# Residue replacements in a minibinder against ADP-ribose pyrophosphatase YjhB

The target is the NUDIX-family ADP-ribose pyrophosphatase YjhB from Micromonosporaceae.

Target sequence: MVWHARAVAFYDVALVLLVDRAGAVLLQHRDGHAPVSPHQWSLPGGSIEPGETPEQAARRELLEETGLTAGELHLFWSGPRPHEEGFPHTVTVHVFRGDTDARQGDVVLGEGQAMVFVPRDEVLNRELAVSAAKVLPMHLAEVQPAANAPASSRTNRGSTSPSGR

Starting binder sequence: SLLRRIKAEANALQRELMDRKRELQRELGDGLTPDILARELEEQFDRFMRRNAGSLGSSASASERRARREMLERRFRKTMHEMGLPVP

Predicted complex (target, then binder):
């Protein structure tokens, strides 16, 4: 350990809820080597690093994990990371939602990865990691025909309880 | 593609870190503290980076090598963070 005084950080997390033209949600199937949530389905994302805004981190993680570049992103939810055995620390999760014209074939995968646009009506049938399990029911409670319209989506989200204001 | 190759390497790194943790758990049992684990995984990361220093080949640009290093360092930090360990 070189910088012990610098080695104290449990960073907040930025996640991306990316929705395709059919309403499918991009989810990662975590493999058995994941430190937490092995074999569960999660939203792409990762830690917010020093000097980044939550949105910058979300965009960086999306690009690194999938090769995709998001268009507009809007903060959908922010709040404490739900408890998970083996992760004892409290951090804030910031979930950004956006639409994409990307298709499954546009996703850049590494060996052993599964990153799948899961149909809207199949999302809750997956074993979801804790943050995905928190936010995806909120997303799916919105009426789908209006969910891909940026203005109506903002209006609805503004009247529900977005966390982390 | 470059991204695909780096992602495969990052997945291999994560696998090696988790294998090392499991090995340490077998060897030390309840004696495996967060401090020991963090030190051992940092050493494993350093060994991985030295062993794989030429993975992009001799024709890779300086910016490509920098992108690789940054993505692998980020995967190391992400893996440590998810284990509940302190990271630099």
């Amino acid at each position: 350990m070189v910088w012990h005084a610098r080695a104290v950080a449990f960073y907040d997390v930025a996640l991306v809820l990316l929705v395709d033209r059919a309403g499918a949600v991009l989810l990662q199937h975590r493999d058995g080597h994941a430190p937490v949530s092995p074999h569960q389905w999660s939203l792409p994302g990762g830690s917010i690093e020093p000097g980044e805004t939550p949105e910058q981190a979300a965009r960086r993680e999306l690009l690194e994990e999938t090769g995709l570049t998001a268009g507009e992103l809007h903060l959908f939810w922010s709040g404490p990371r739900p408890h998970e055995e083996g992760f004892p620390h409290t951090v804030t999760v910031h979930v950004f939602r956006g639409d994409t014209d990307a298709r499954q074939g546009d996703v850049v995968l590494g060996e052993g990865q599964a990153m799948v646009f899961v149909p809207r009506d199949e999302v809750l049938n997956r074993e979801l990691a804790v943050s995905a399990a928190k936010v995806l029911p909120m997303h799916l409670a919105e009426v789908q025909p209006a969910a891909n319209a940026p203005a109506s989506s903002r209006t609805n989200r503004g009247s529900t309880s977005p966390s982390g204001r | 593609s470059l991204l695909r190759r780096i992602k495969a390497e990052a997945n291999a790194l994560q696998r090696e870190l988790m294998d090392r943790k499991r090995e340490l758990q077998r060897e030390l049992g309840d004696g495996l503290t967060p401090d020991i684990l963090a030190r051992e995984l940092e050493e494993q990361f350093d060994r991985f980076m030295r062993r794989n220093a030429g993975s992009l080949g001799s024709s890779a640009s300086a910016s490509e090598r920098r992108a690789r290093r940054e993505m692998l360092e980020r995967r190391f930090r992400k893996t440590m963070h998810e284990m509940g360990l302190p990271v630099p």

All structures and effects described here come from computation, and none was measured experimentally.

1. The first mutant changes binder Asn11 to Lys and Glu82 to Lys. Asn11 hydrogen-bonds to the backbone of target Glu111, while Glu82 forms a salt bridge with target Arg30 and lies against Pro35 and Val36. The pair is predicted to be strongly deleterious. No reliable complex emerges, possibly because Lys82 would repel that arginine.

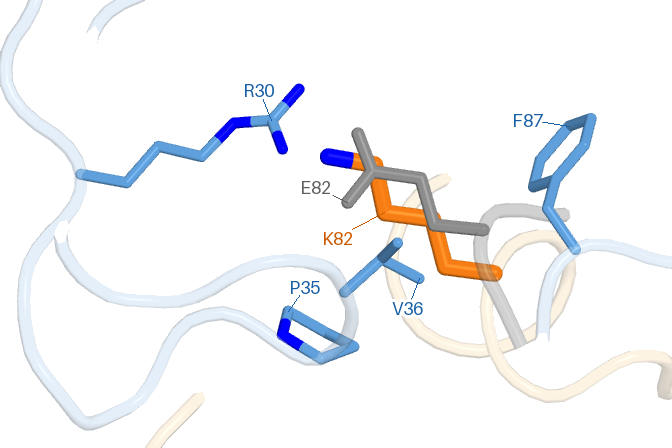
Glu82 to Lys near target Arg30, Pro35 and Val36, with the old side chain gray, the new one orange and target residues blue. Here and below, any dashes link polar atoms that lie close in one sampled model; the text counts only contacts that most of the models share.

2. Binder Lys7, which hydrogen-bonds to the target backbone at Glu65 and Val108, changes to Ile, and Glu82, the partner of target Arg30, to Trp. The mutant ranks lower than the parent sequence. The binder shifts, with Ile7 against target Glu64 and Val108 and Trp82 against Arg30 and Pro35. This packing seems a poor substitute for the polar bonds.

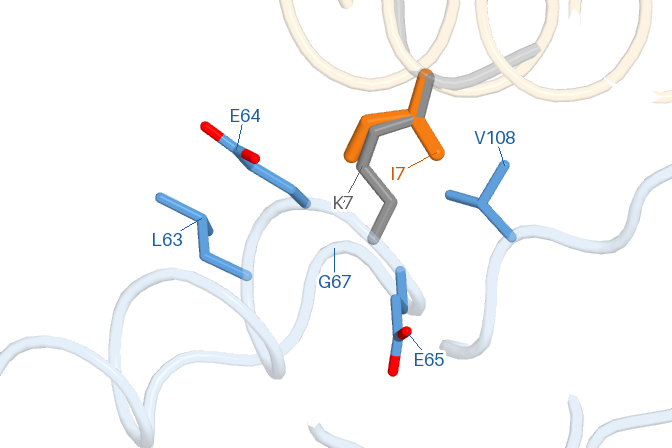
Lys7 to Ile near target Glu64, Glu65 and Val108, with the old binder superposed on the new pose.

3. The binder replacements are Arg4 to Met, Gln14 to Phe and Arg22 to Ser. Arg4 and Gln14 hydrogen-bond to the target backbone at Leu109 and His33, respectively, and Arg22 grazes His33. Binding is predicted to weaken. Phe14 rests on target Asp31, His33 and Pro35, but neither it nor Met4 keeps the backbone bond, which may explain the loss.

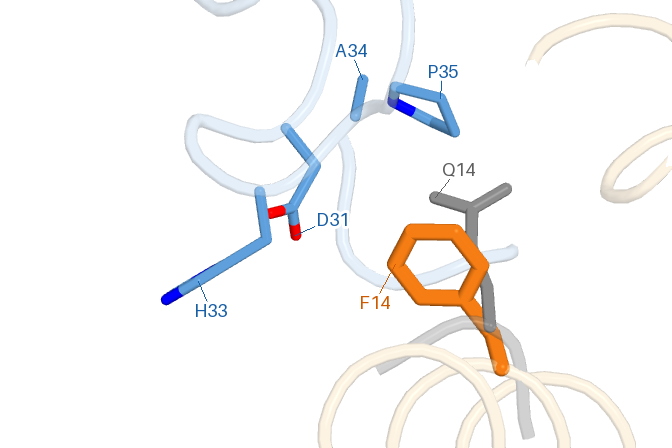
Gln14 to Phe near target Asp31, His33 and Pro35.

4. This mutant changes binder Met18 to Glu, Glu42 to Leu and Arg77 to Ile. Met18 lies on target Pro35, Arg77 pairs with target Glu49, and Glu42 has no lasting contact. It ranks far lower and cannot be placed reliably. Putting a charge beside the proline and removing a salt bridge are both plausible causes.

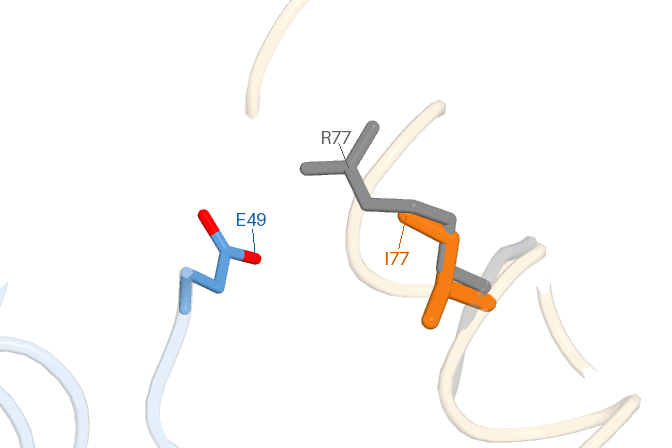
Arg77 to Ile near target Glu49, superposed on the parent pose.

5. Binder Thr79, which grazes target Pro35, becomes Leu. His81, which contacts target Phe10 and Phe87 and bonds to the Tyr11 backbone, becomes Arg. The effect is predicted to be neutral, and the parent sequence stays. Leu79 settles on target Pro35, while Arg81 touches Tyr11, hydrogen-bonds to Ser47 and pairs with Glu49. Gains and losses apparently balance.

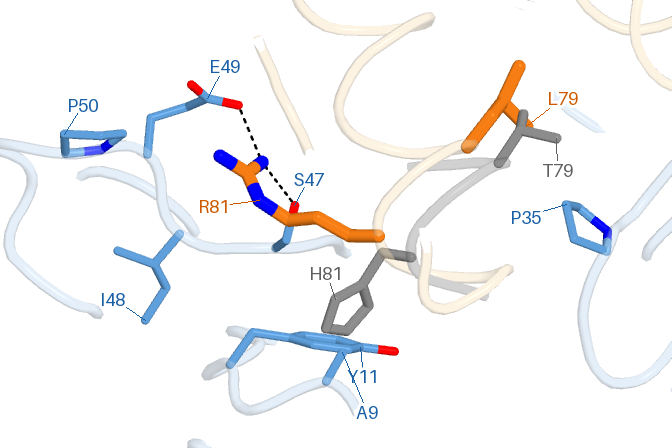
His81 to Arg and Thr79 to Leu near target Tyr11, Pro35, Ser47 and Glu49.

6. Binder Lys7 to Arg and Glu82 to Met alter the residues that bond to the target's Glu65 and Val108 backbone and to its Arg30, respectively. The mutant is predicted to bind more weakly. Arg7 finds the backbone of target Leu63 and Glu64 instead. Met82 still contacts target Pro35 and Val36 but cannot form the salt bridge, a likely cost.

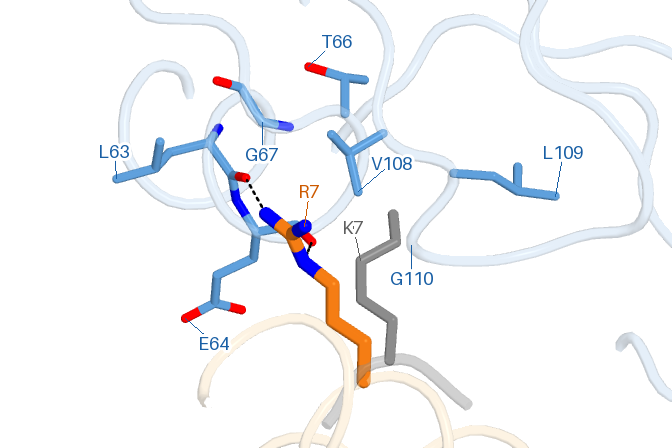
Lys7 to Arg near target Leu63, Glu64 and Gly110.

7. Binder Met18, on target Pro35, changes to Tyr, as does Arg74, which bridges target Glu49 and Glu64 beside Arg60. The prediction is strongly deleterious, with no dependable binding mode. Tyrosine lacks the charge that suits these glutamates, although the ring at position 18 could also interfere.

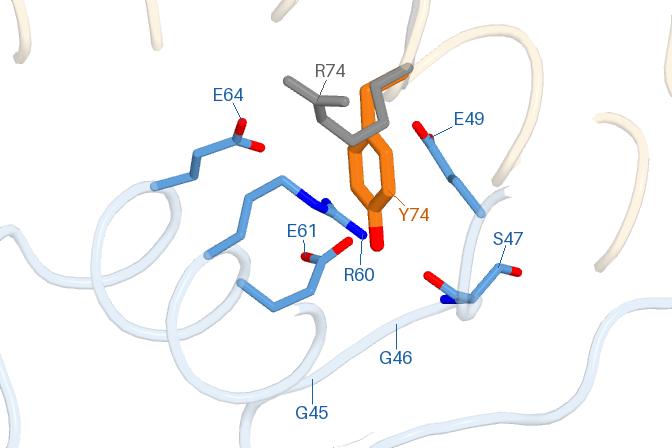
Arg74 to Tyr near target Glu49, Arg60 and Glu64, superposed on the parent pose.

8. The binder takes Ser1 to Lys, Arg74 to Gly and Glu82 to Trp. Ser1 only brushes target Val108, whereas Arg74 pairs with target Glu49 and Glu64, and Glu82 with Arg30. The mutant ranks far lower. Its placement is uncertain, probably because salt bridges disappear at both sites, and glycine may also loosen the third helix.

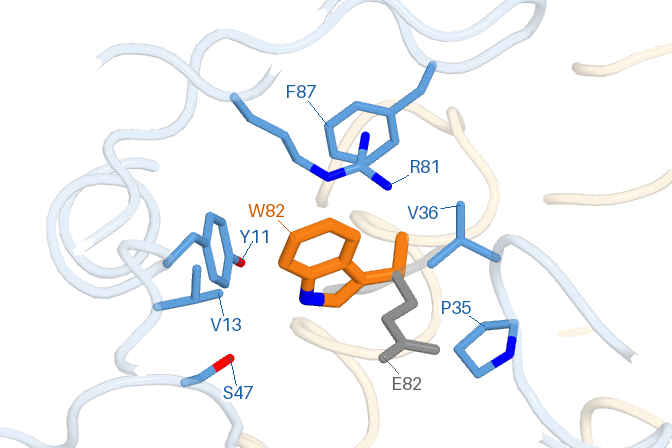
Glu82 to Trp near target Tyr11, Pro35 and Val36.

9. Binder Lys7, bonded to the target backbone at Glu65 and Val108, changes to Asn, and Thr79, at the edge of target Pro35, to Val. The pair is predicted to be beneficial, and this mutant becomes the parent sequence. Asn7 bonds to the backbone of target Glu64, binder Asn11 gains a bond to that of Gly110, and Val79 rests on Pro35. A shorter polar group and a nonpolar partner for the proline may both help.

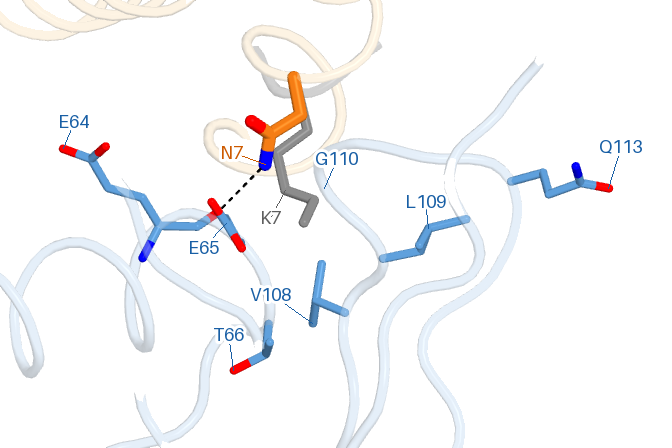
Lys7 to Asn near target Glu64, Glu65 and Gly110.

10. Next come binder Asn7 to His and Arg74 to Glu. Both old residues engage target Glu64, Asn7 through a backbone hydrogen bond and Arg74 through a salt bridge. Binding is predicted to be much weaker, and no trustworthy complex results. Glu74 would face target Glu49 and Glu64, so repulsion is likely, though His7 may contribute.

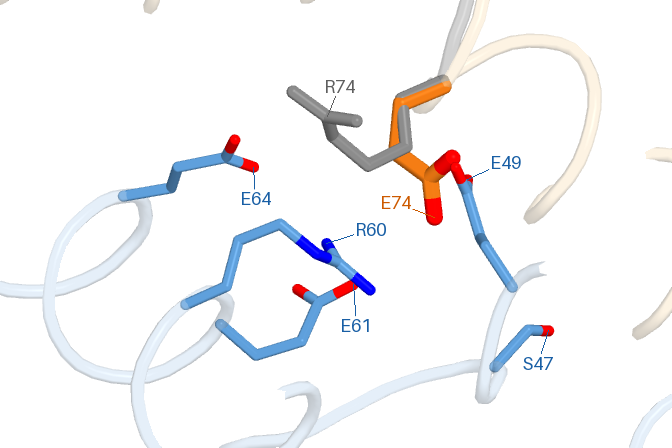
Arg74 to Glu near target Glu49, Arg60 and Glu64, superposed on the parent pose.

11. This mutant changes binder Ser59 to Gly, Glu73 to Ala and His81 to Asn. Only His81 steadily contacts the target, at Phe10, Tyr11 and Phe87. It ranks higher, and all three replacements enter the parent sequence. Asn81 keeps the bond to the target's Tyr11 backbone, adds one to Ser47 and reaches target Arg81 through its own backbone. Binder Arg75 also gains a salt bridge with target Glu111. The small amide may fit this polar site better, but its effect is not isolated.

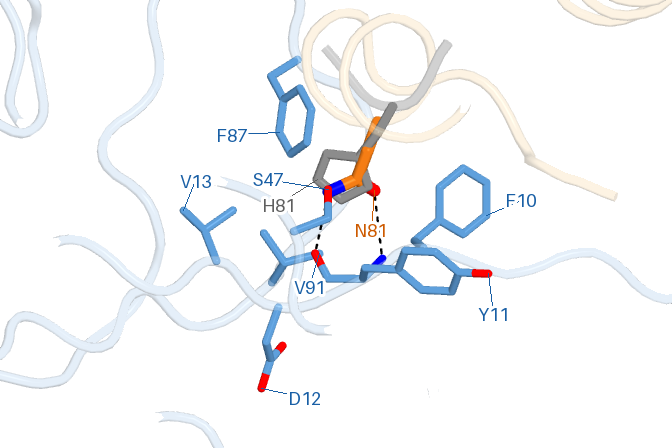
His81 to Asn near target Phe10, Tyr11, Ser47 and Phe87.

12. Binder Glu42, which has no stable target contact, becomes Asp, and Arg75, now paired with target Glu111, becomes Glu. The combination is predicted to be strongly deleterious. The binder has no reliable placement, most simply explained by attraction to Glu111 turning into repulsion.

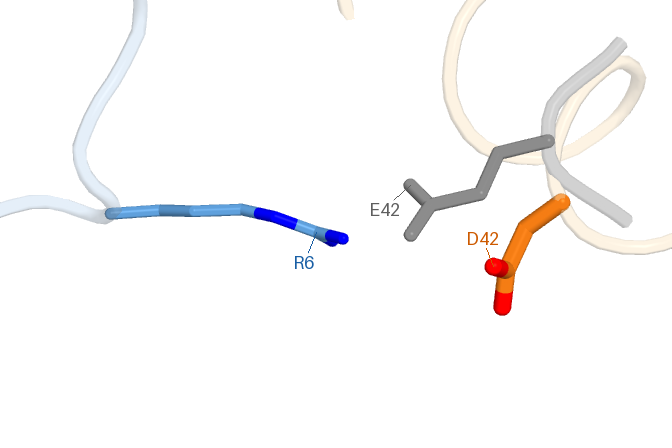
Glu42 to Asp with target Arg6, superposed on the parent pose.

13. Binder Leu3 to Val and Arg75 to Tyr replace residues lying against target Glu64 and Glu111, respectively. The mutant ranks far lower. Val3 scarcely reaches Glu64, Tyr75 makes no lasting contact, and binder Asn11 loses its bond to target Gly110. Reduced packing and the missing salt bridge may both count.

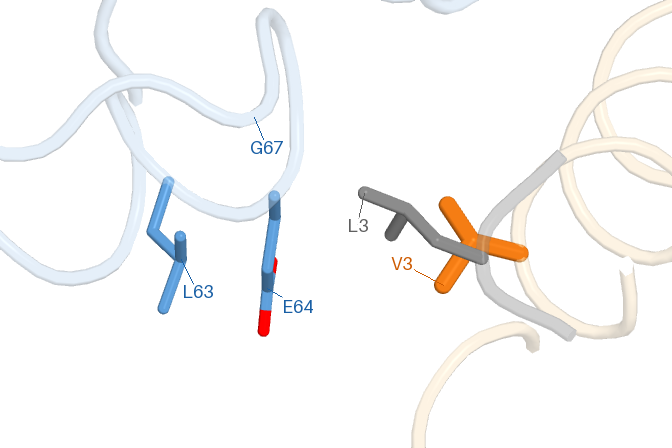
Leu3 to Val near target Leu63, Glu64 and Gly67.

14. Binder Asn7, bonded to the backbone of target Glu64, returns to Lys, and Asp19, which brushes target His33, changes to Glu. Weaker binding is predicted. Lys7 keeps the bond and Glu19 stays peripheral, but binder Leu3 and Met71 lose their packing against Glu64. The longer lysine may crowd them out.

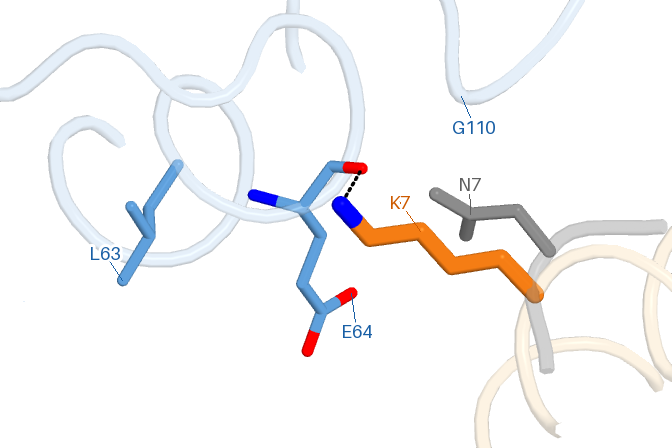
Asn7 to Lys near target Leu63, Glu64 and Gly110.

15. The binder replacements are Arg75 to Lys and Gly84 to Lys. Arg75 pairs with target Glu111, and Gly84 skims target Phe10 and the loop from Phe87 to His89. The mutant ranks lower. Lys84 contacts target Arg81 and Phe87 and pairs with target Glu84, but Lys75 disengages and binder Lys78 also loses its bridge to Glu111. Positive charge alone seems insufficient at position 75.

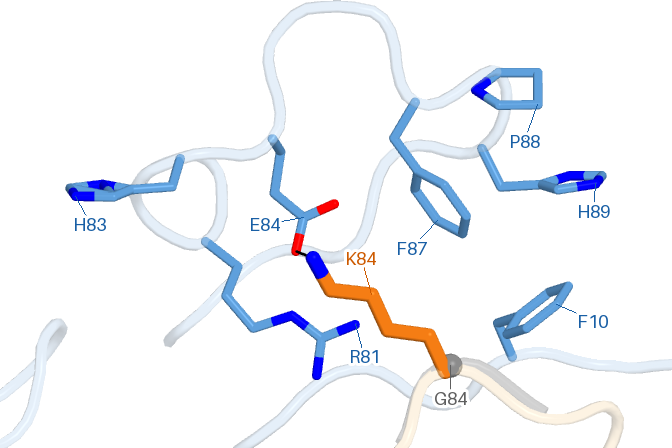
Gly84 to Lys near target Arg81, Glu84 and Phe87.

16. Binder Asn11, bonded to the backbone of target Gly110, and Leu85, lightly touching target Ala9 and Phe10, both change to Tyr. The effect is predicted to be deleterious. Tyr11 leans on target Gln113 without the backbone bond, Tyr85 remains marginal, and binder Arg75 leaves target Glu111. A ring at position 11 may be too bulky for this target loop.

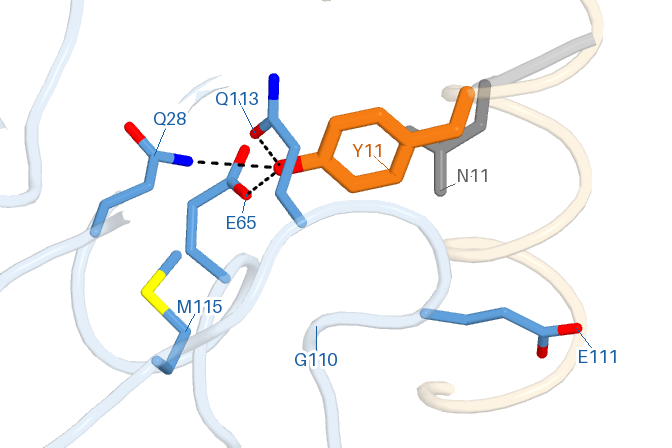
Asn11 to Tyr near target Gly110, Glu111 and Gln113.

17. This mutant changes binder Arg15 to Leu, Glu42 to Asp and Val79 to Lys. Arg15 lies on target His33 and Val79 on target Pro35, while Glu42 lacks a steady partner. It is predicted to bind far more weakly, and no convincing complex forms. A charge against the proline or altered packing at His33 could be responsible, and Asp42 cannot be excluded.

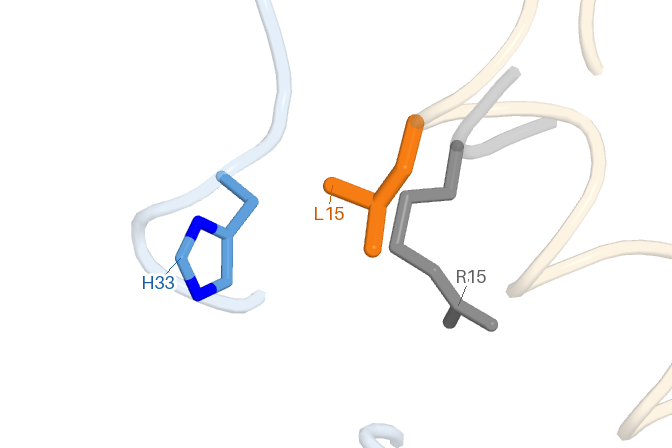
Arg15 to Leu near target His33.

The best design is mutant 11, which ranks far higher than the start and carries Lys7 to Asn, Ser59 to Gly, Glu73 to Ala, Thr79 to Val and His81 to Asn.

Final binder sequence: SLLRRINAEANALQRELMDRKRELQRELGDGLTPDILARELEEQFDRFMRRNAGSLGSGASASERRARREMLARRFRKVMNEMGLPVP

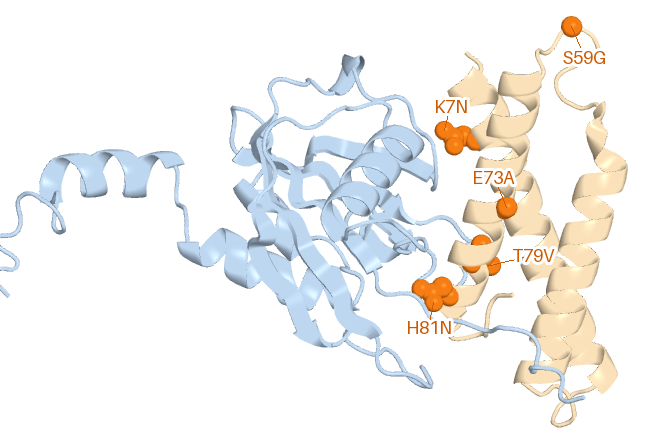
The final complex, with the target pale blue, the binder pale orange and side chains that differ from the start as orange spheres.

The predictions favor a binder whose third helix matches the target's charges. Binder Arg74, Arg75, Arg77 and Lys78 meet an acidic surface formed by target Glu49, Glu61, Glu64, Glu65 and Glu111, while binder Glu82 pairs with target Arg30. Nonpolar side chains at binder positions 18, 79 and 83 cover target Pro35, and a small amide at 81 suits target Tyr11 and Ser47. On the first helix, they favor leucine at 3 against target Glu64, and amides at 7, 11 and 14 that hydrogen-bond to the target backbone.

They disfavor removing or reversing the charges at binder positions 74, 75 and 82, even substituting lysine at 75, placing new charges against target Pro35, and trading backbone hydrogen bonds for bulk. Because every mutant combines replacements, these preferences for single positions remain inferences.